Designing a minibinder against a tetratricopeptide repeat protein

The target was a tetratricopeptide repeat protein from Cytophagales.

Target sequence: MNTERIKLLEKFIAEDPDDAFSRYALALELSNDDPNKAVTILLALIKDNPQYVPTYYQVGLLLLDQNRLEEAKIILEQGIKTARLQNEHKAATELKQLFEELD

Starting binder: EEEEEEDEDDDEVAKIKKMLKEKLKVVELFMEEVGFGGRFRIRRRRTRNSGSSNGAQASFFLDILRAWRRALKAQLRALS

Structure prediction before any mutation:
């Protein structure tokens, strides 16, 4: 966990709350040491910016790592639909592959 | 070029530029971590025998980071 980078990302978010990348990057930074907080951040990001496709992938990975498979399926299905609607076909393929591993 | 500048109307622009430069640096550091480490646990990467940076998921994150780097650089150029 890089404490200095976390503080910097929190500063970015305070100065620009609509910055999806900064919120996403903060969750990435916390994913190993505080995965529940990372999931919380990413779920809020989905609500605030549902078209930011990377969020769905990262939440799906974290939920899968915690064996929260039903929640992961729901998030990944949302991500696949979102990526397809935005013509982000590479992202949709990656999300679908991860979704298929939940079977 | 850092100067105690004349035009206070541009103070907001200078602040935004500084923030964008800091974000760009963070993005580049993440790119190094993703490209070189198994920082992100990825179940589908079991096929990568080595356990290192190769894999579809590392490529996915690098593509995202590259897109943000391009966007940040474009925003900086637009602000001159």
């Amino acid at each position: 966990m890089n404490t200095e980078r976390i503080k910097l990302l929190e500063k970015f978010i305070a100065e620009d709350p609509d910055d999806a990348f900064s919120r996403y990057a903060l969750a990435l930074e916390l994913s190993n040491d505080d995965p529940n907080k990372a999931v919380t951040i990413l779920l809020a990001l989905i609500k605030d910016n549902p078209q930011y496709v990377p969020t769905y992938y990262q939440v799906g990975l974290l939920l899968l790592d915690q064996n929260r498979l039903e929640e992961a399926k729901i998030i990944l299905e949302q991500g696949i639909k979102t990526a397809r609607l935005q013509n982000e076909h590479k992202a949709a393929t990656e999300l679908k592959q991860l979704f298929e591993e939940l079977d | 070029e850092e100067e105690e500048e004349e035009d206070e109307d541009d103070d907001e622009v200078a602040k935004i530029k500084k923030m964008l430069k800091e974000k760009l640096k963070v993005v580049e550091l993440f790119m190094e971590e993703v490209g070189f480490g198994g920082r992100f646990r990825i179940r589908r990467r079991r096929t990568r025998n080595s356990g290192s940076s190769n894999g579809a998921q590392a490529s996915f994150f690098l593509d995202i980071l590259r897109a943000w780097r391009r966007a940040l650089k474009a925003q900086l150029r637009a602000l001159s």

All structures and effects described here came from a prediction model, not from measurement, and real binding may differ.

The predicted affinity of the first variant, K to V at position 23 and A to K at position 56, came out far behind the starting design, which remained the template. Binder K23, in the first helix, had rested against target F12 and formed salt bridges with target D16 and D19, while A56, in the second helix, only grazed target E94. The variant could not be placed reliably on the target. Losing a positive charge beside two aspartates was a plausible cause, though the new lysine may have contributed.

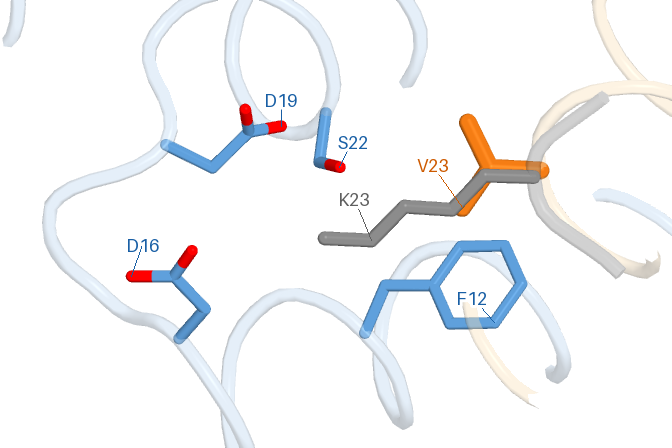
K to V at position 23, with the old side chain in gray, the new one in orange, and target F12, D16, D19 and S22 in blue. Throughout, dashed lines are the polar contacts of just the one model drawn; only those that persist from model to model count as bonds in the text.

Next came R to L at position 39 and F to I at position 60. Predicted binding stayed about the same, and the template was kept. Loop position 39 merely brushed the target with either residue. In the second helix, isoleucine held on to target Y57 and E94 but lost A91, suggesting that a smaller hydrophobic side chain could do most of the phenylalanine's job.

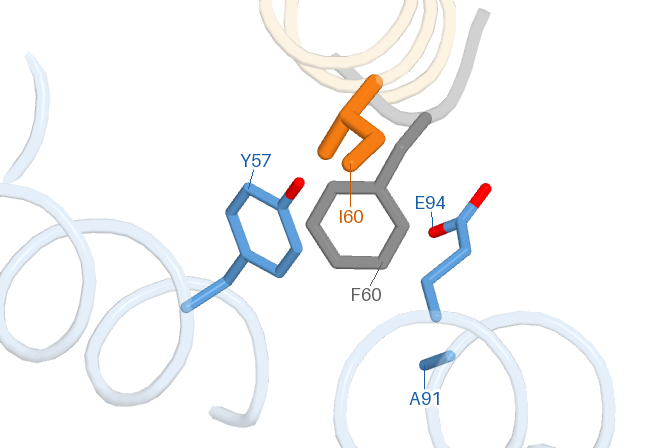
F to I at position 60, with target Y57, A91 and E94.

There was reason to expect that F to L at position 30 with Q to L at position 57 made binding neither stronger nor weaker, so neither was retained. Binder L30, in the first helix, kept target A25 but no longer reached R5. Position 57, in the second helix, traded target Y57 for L61. Both leucines found nonpolar partners, which may have offset the losses.

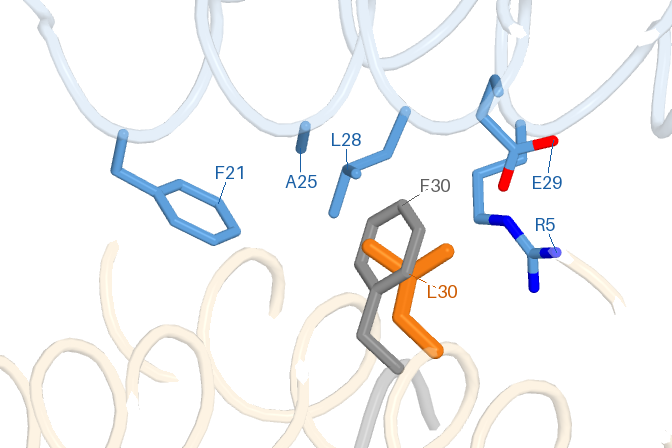
F to L at position 30, with target R5, F21, A25, L28 and E29.

With A to R at position 56 and Q to M at position 57, modelled affinity came out even, and the template stood. The arginine gained a salt bridge to target E101, and the methionine lay against both target Y57 and L61. These added contacts brought no evident benefit.

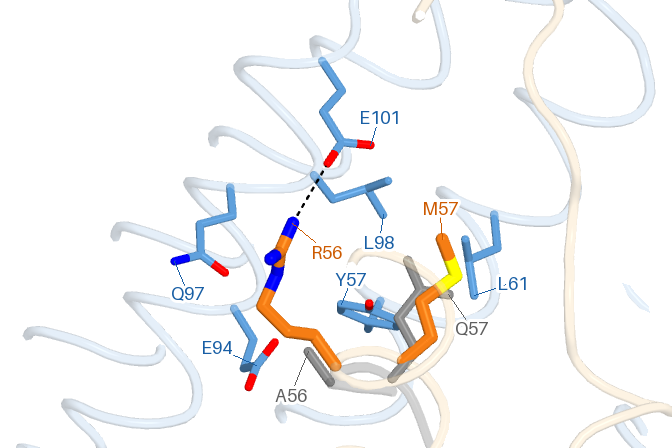
Q to M at position 57 and A to R at position 56, with target Y57, L61, E94 and E101.

The next changes were K to M at position 23 and F to D at position 61. The predicted outcome was a steep decline, with no dependable binding arrangement, and both were dropped. Methionine could not replace the lysine's salt bridges to target D16 and D19, and aspartate put a charge where the binder's second helix had met target Y24. Either could have been responsible.

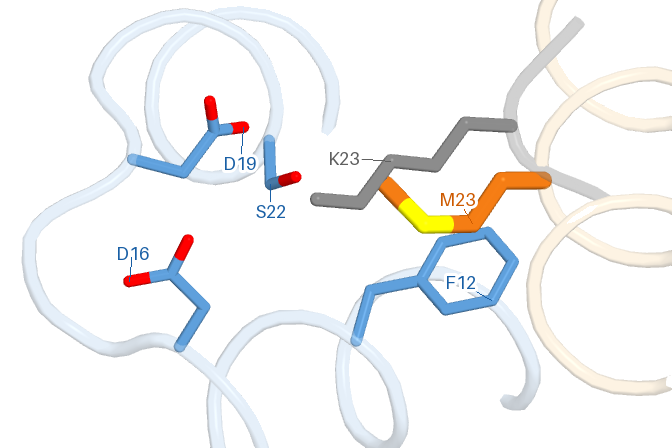
K to M at position 23, with target F12, D16, D19 and S22.

Changing L to V at position 29 and F to A at position 61 was expected to leave binding much as it was, so the template stayed. Binder position 29, in the first helix, went from no lasting contact to skimming target R5. Alanine at 61 gave up the contact with target Y24. That phenylalanine therefore seemed dispensable, and its removal alone probably did not explain the previous decline.

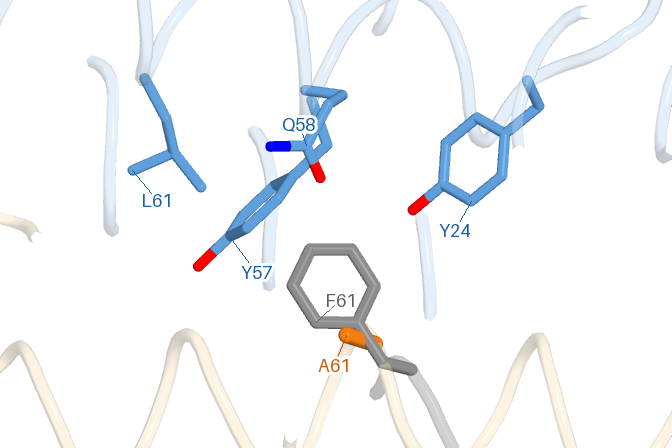
F to A at position 61, with target Y24, Y57, Q58 and L61.

For E to Y at position 22 with R to E at position 39, computed affinity fell behind the template, and the variant was set aside. No trustworthy complex emerged. Binder E22, in the first helix, had paired with target K11, a salt bridge tyrosine could not make. Glutamate at 39 might also have been repelled by nearby target E29.

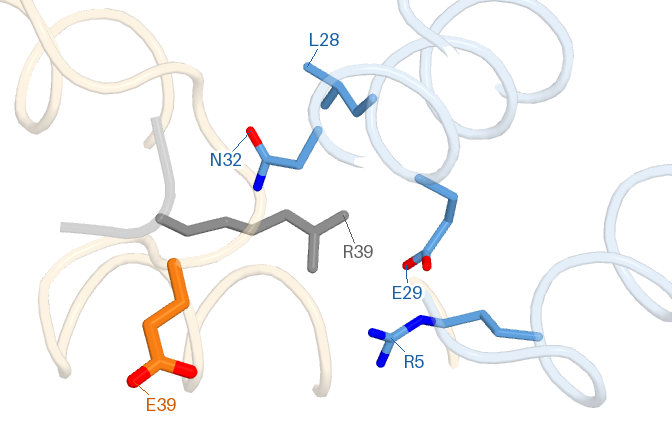
R to E at position 39, with target R5, L28, E29 and N32.

The binder then received R to N at position 45 and Q to H at position 57. Predicted binding was essentially unchanged, and neither was adopted. Loop position 45 had no stable target contact before or after. Histidine hydrogen bonded to target Y57, where glutamine had simply packed, apparently an even exchange.

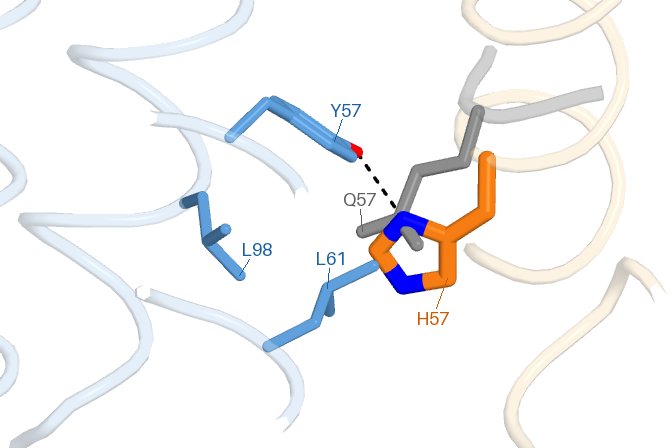
Q to H at position 57, with target Y57, L61 and L98.

There were grounds to expect that S to Q at position 53 and D to R at position 63 made binding stronger, and this variant became the template. Both sat in the second helix. Serine had made no consistent contact, whereas the longer glutamine reached target E101 and hydrogen bonded to it. Position 63 swapped a salt bridge with target K90 for one with target E94, although the arginine also lay against the positively charged K90. Engaging these glutamates probably helped, but neither change was tested alone.

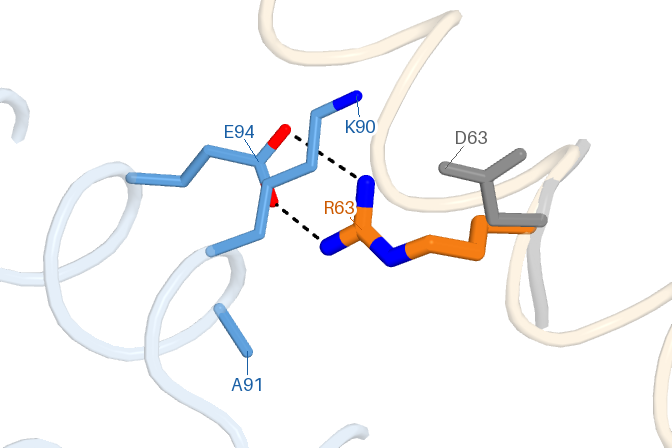
D to R at position 63, with target K90, A91 and E94.

Set against this new template, R to Y at position 39 with Q to F at position 57 came out level in predicted affinity and was not kept. Binder R39 had by now formed a salt bridge with target E29 while sitting near the like charge of target R5. Tyrosine lost both, perhaps a balanced trade. Phenylalanine at 57 kept target L61 and added Y57, but binder F61 left those same residues for target Y24.

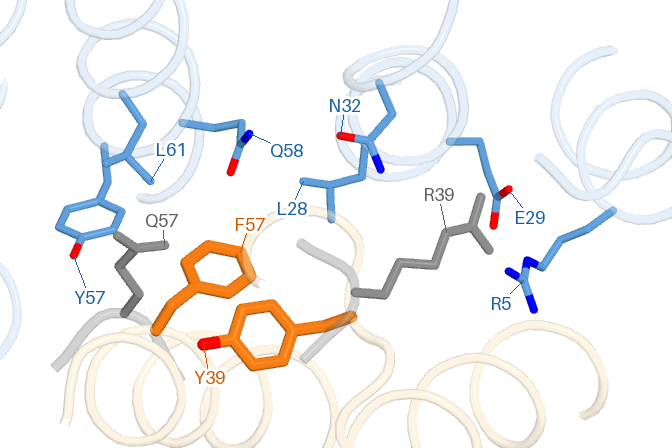
Q to F at position 57 and R to Y at position 39, with target R5, E29, Y57 and L61.

Another variant carried M to Y at position 19 and F to D at position 30. Modelled binding dropped sharply, no convincing complex was found, and the template was retained. Binder M19, in the first helix, had leaned on target E15, and F30 had nestled among target R5, A25, L28 and E29. Since leucine had been tolerated at 30, burying a negative charge near target E29 was the likelier problem, though the tyrosine could not be cleared.

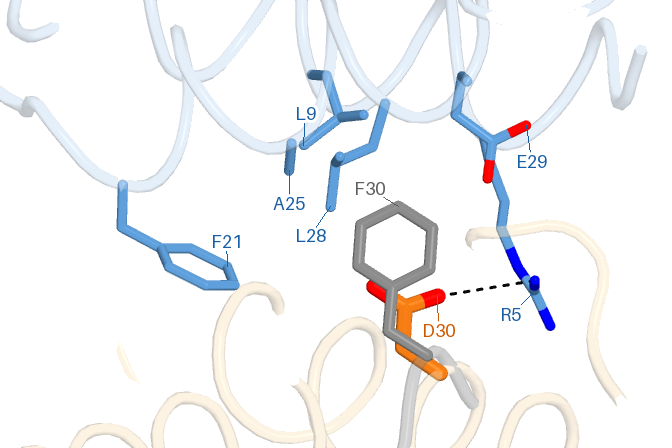
F to D at position 30, with target R5, A25, L28 and E29.

Together, V to L at position 26 and I to A at position 64 were expected to make binding much stronger, and both entered the template. In the first helix, valine had touched only target R5, while leucine also reached L8, L9 and F12. In the second, alanine kept target P54 and added F21 and Y24. A smaller residue gaining neighbors suggested that the helix could settle closer. Elsewhere, binder F30 gained target F21, and binder R43 formed a backbone hydrogen bond with target N32.

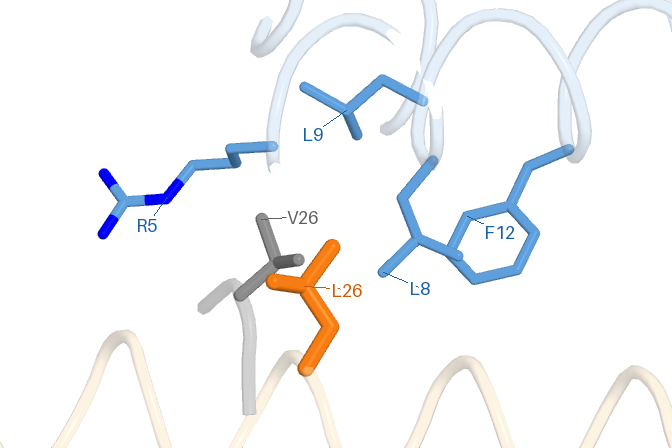
V to L at position 26, with target R5, L8, L9 and F12.

The computed affinity for L to V at position 26 with R to N at position 45 roughly matched the updated template, which stayed in place. Valine retained only target F12, and position 45 still made no lasting contact. Because undoing the leucine cost so little, A64 looked like the main source of the preceding gain.

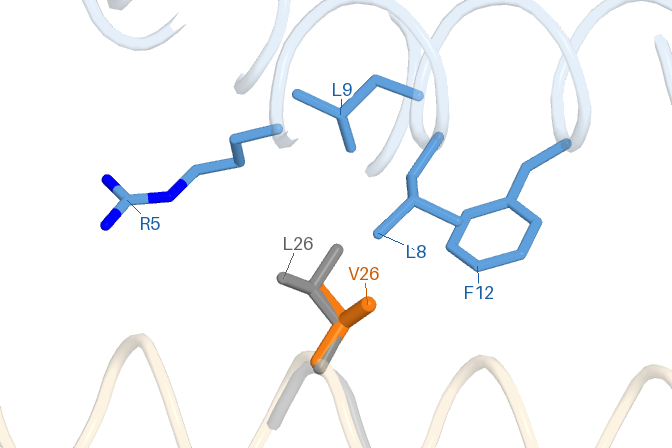
L to V at position 26, with target R5, L8, L9 and F12.

The following changes were A to T at position 56 and Q to R at position 57. Predicted binding hardly moved, and neither was carried forward. Threonine sat against target Y57 and E94, just as alanine had. Arginine kept target L28 and replaced a hydrogen bond to target Q58 with packing against Q58 and L61, seemingly a comparable fit.

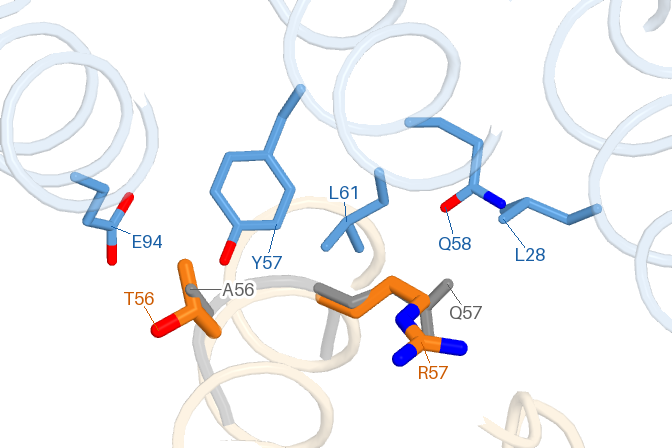
Q to R at position 57 and A to T at position 56, with target L28, Y57, Q58, L61 and E94.

Combining L to V at position 26 with F to I at position 60 was expected to leave binding about equal, so the template held. Valine again kept only target F12. Isoleucine retained target P54, Y57 and E94 but lost V53, A91 and L95. Binder W68 picked up target F12, yet the contacts did not really explain why so much packing could be spared.

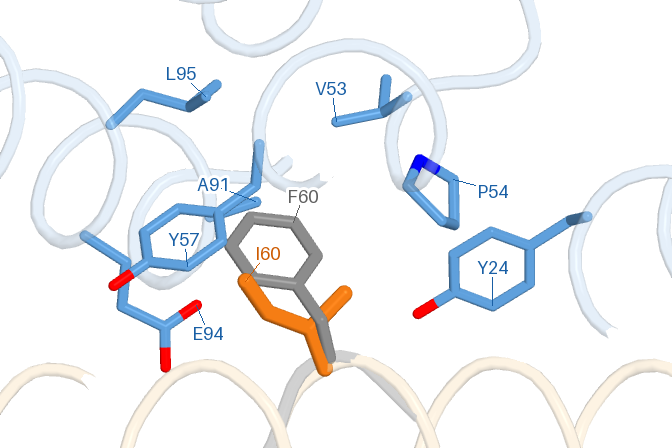
F to I at position 60, with target V53, P54, Y57, A91, E94 and L95.

With R to K at position 44 and Q to R at position 57, modelled affinity came out even, and the template was unchanged. Lysine lost the loop's salt bridge to target D65. Arginine at 57 preserved the hydrogen bond to target Q58 and shifted its packing from target L28 to Y57 and L61. The loop's salt bridge appeared to be either minor or compensated.

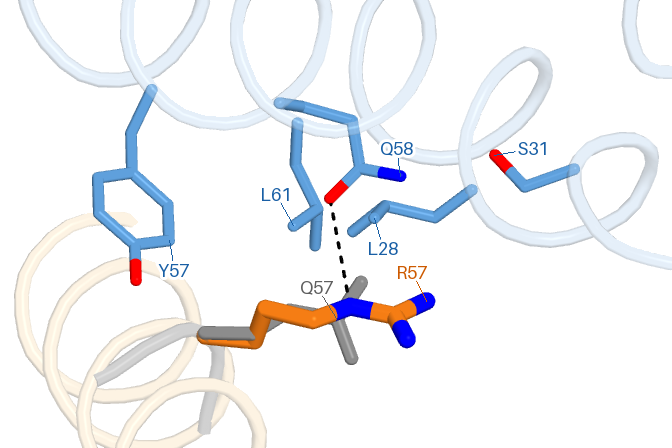
Q to R at position 57, with target L28, Y57, Q58 and L61.

The best design overall carried V to L at position 26, S to Q at position 53, D to R at position 63 and I to A at position 64. It was predicted to bind far better than the start, with a confidently modelled interface.

Final binder: EEEEEEDEDDDEVAKIKKMLKEKLKLVELFMEEVGFGGRFRIRRRRTRNSGSQNGAQASFFLRALRAWRRALKAQLRALS

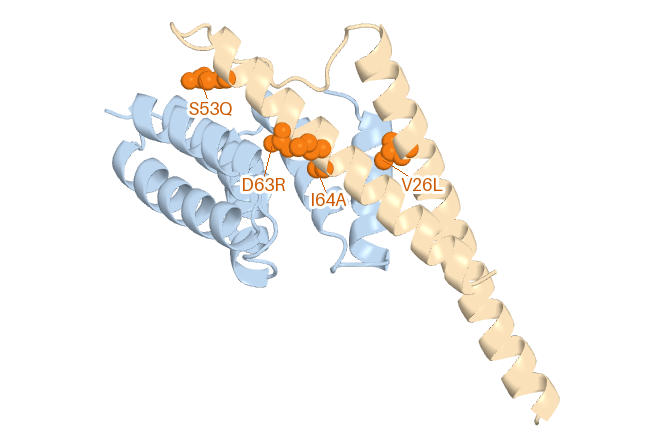
The final complex, with the target in pale blue, the binder in pale orange, and side chains differing from the start as orange spheres.

Overall, the predictions favored two helices with a hydrophobic face bordered by complementary charges. On the binder's first helix, that meant leucine or valine at 26 and phenylalanine or leucine at 30, with K23 facing target D16 and D19, and E22 facing target K11. On the second, they favored a small residue at 64 against target F21, Y24 and P54, a hydrophobic one at 60, and the combination of Q53 and R63 facing target E101 and E94. Binder E33, L65 and W68 also lined the interface but were never varied. Position 57 accepted many side chains, and extra contacts there brought no predicted gain. The changes to avoid, each inferred from paired substitutions, were removing the charge at binder position 22 or 23 and putting aspartate into the hydrophobic face at 30 or 61.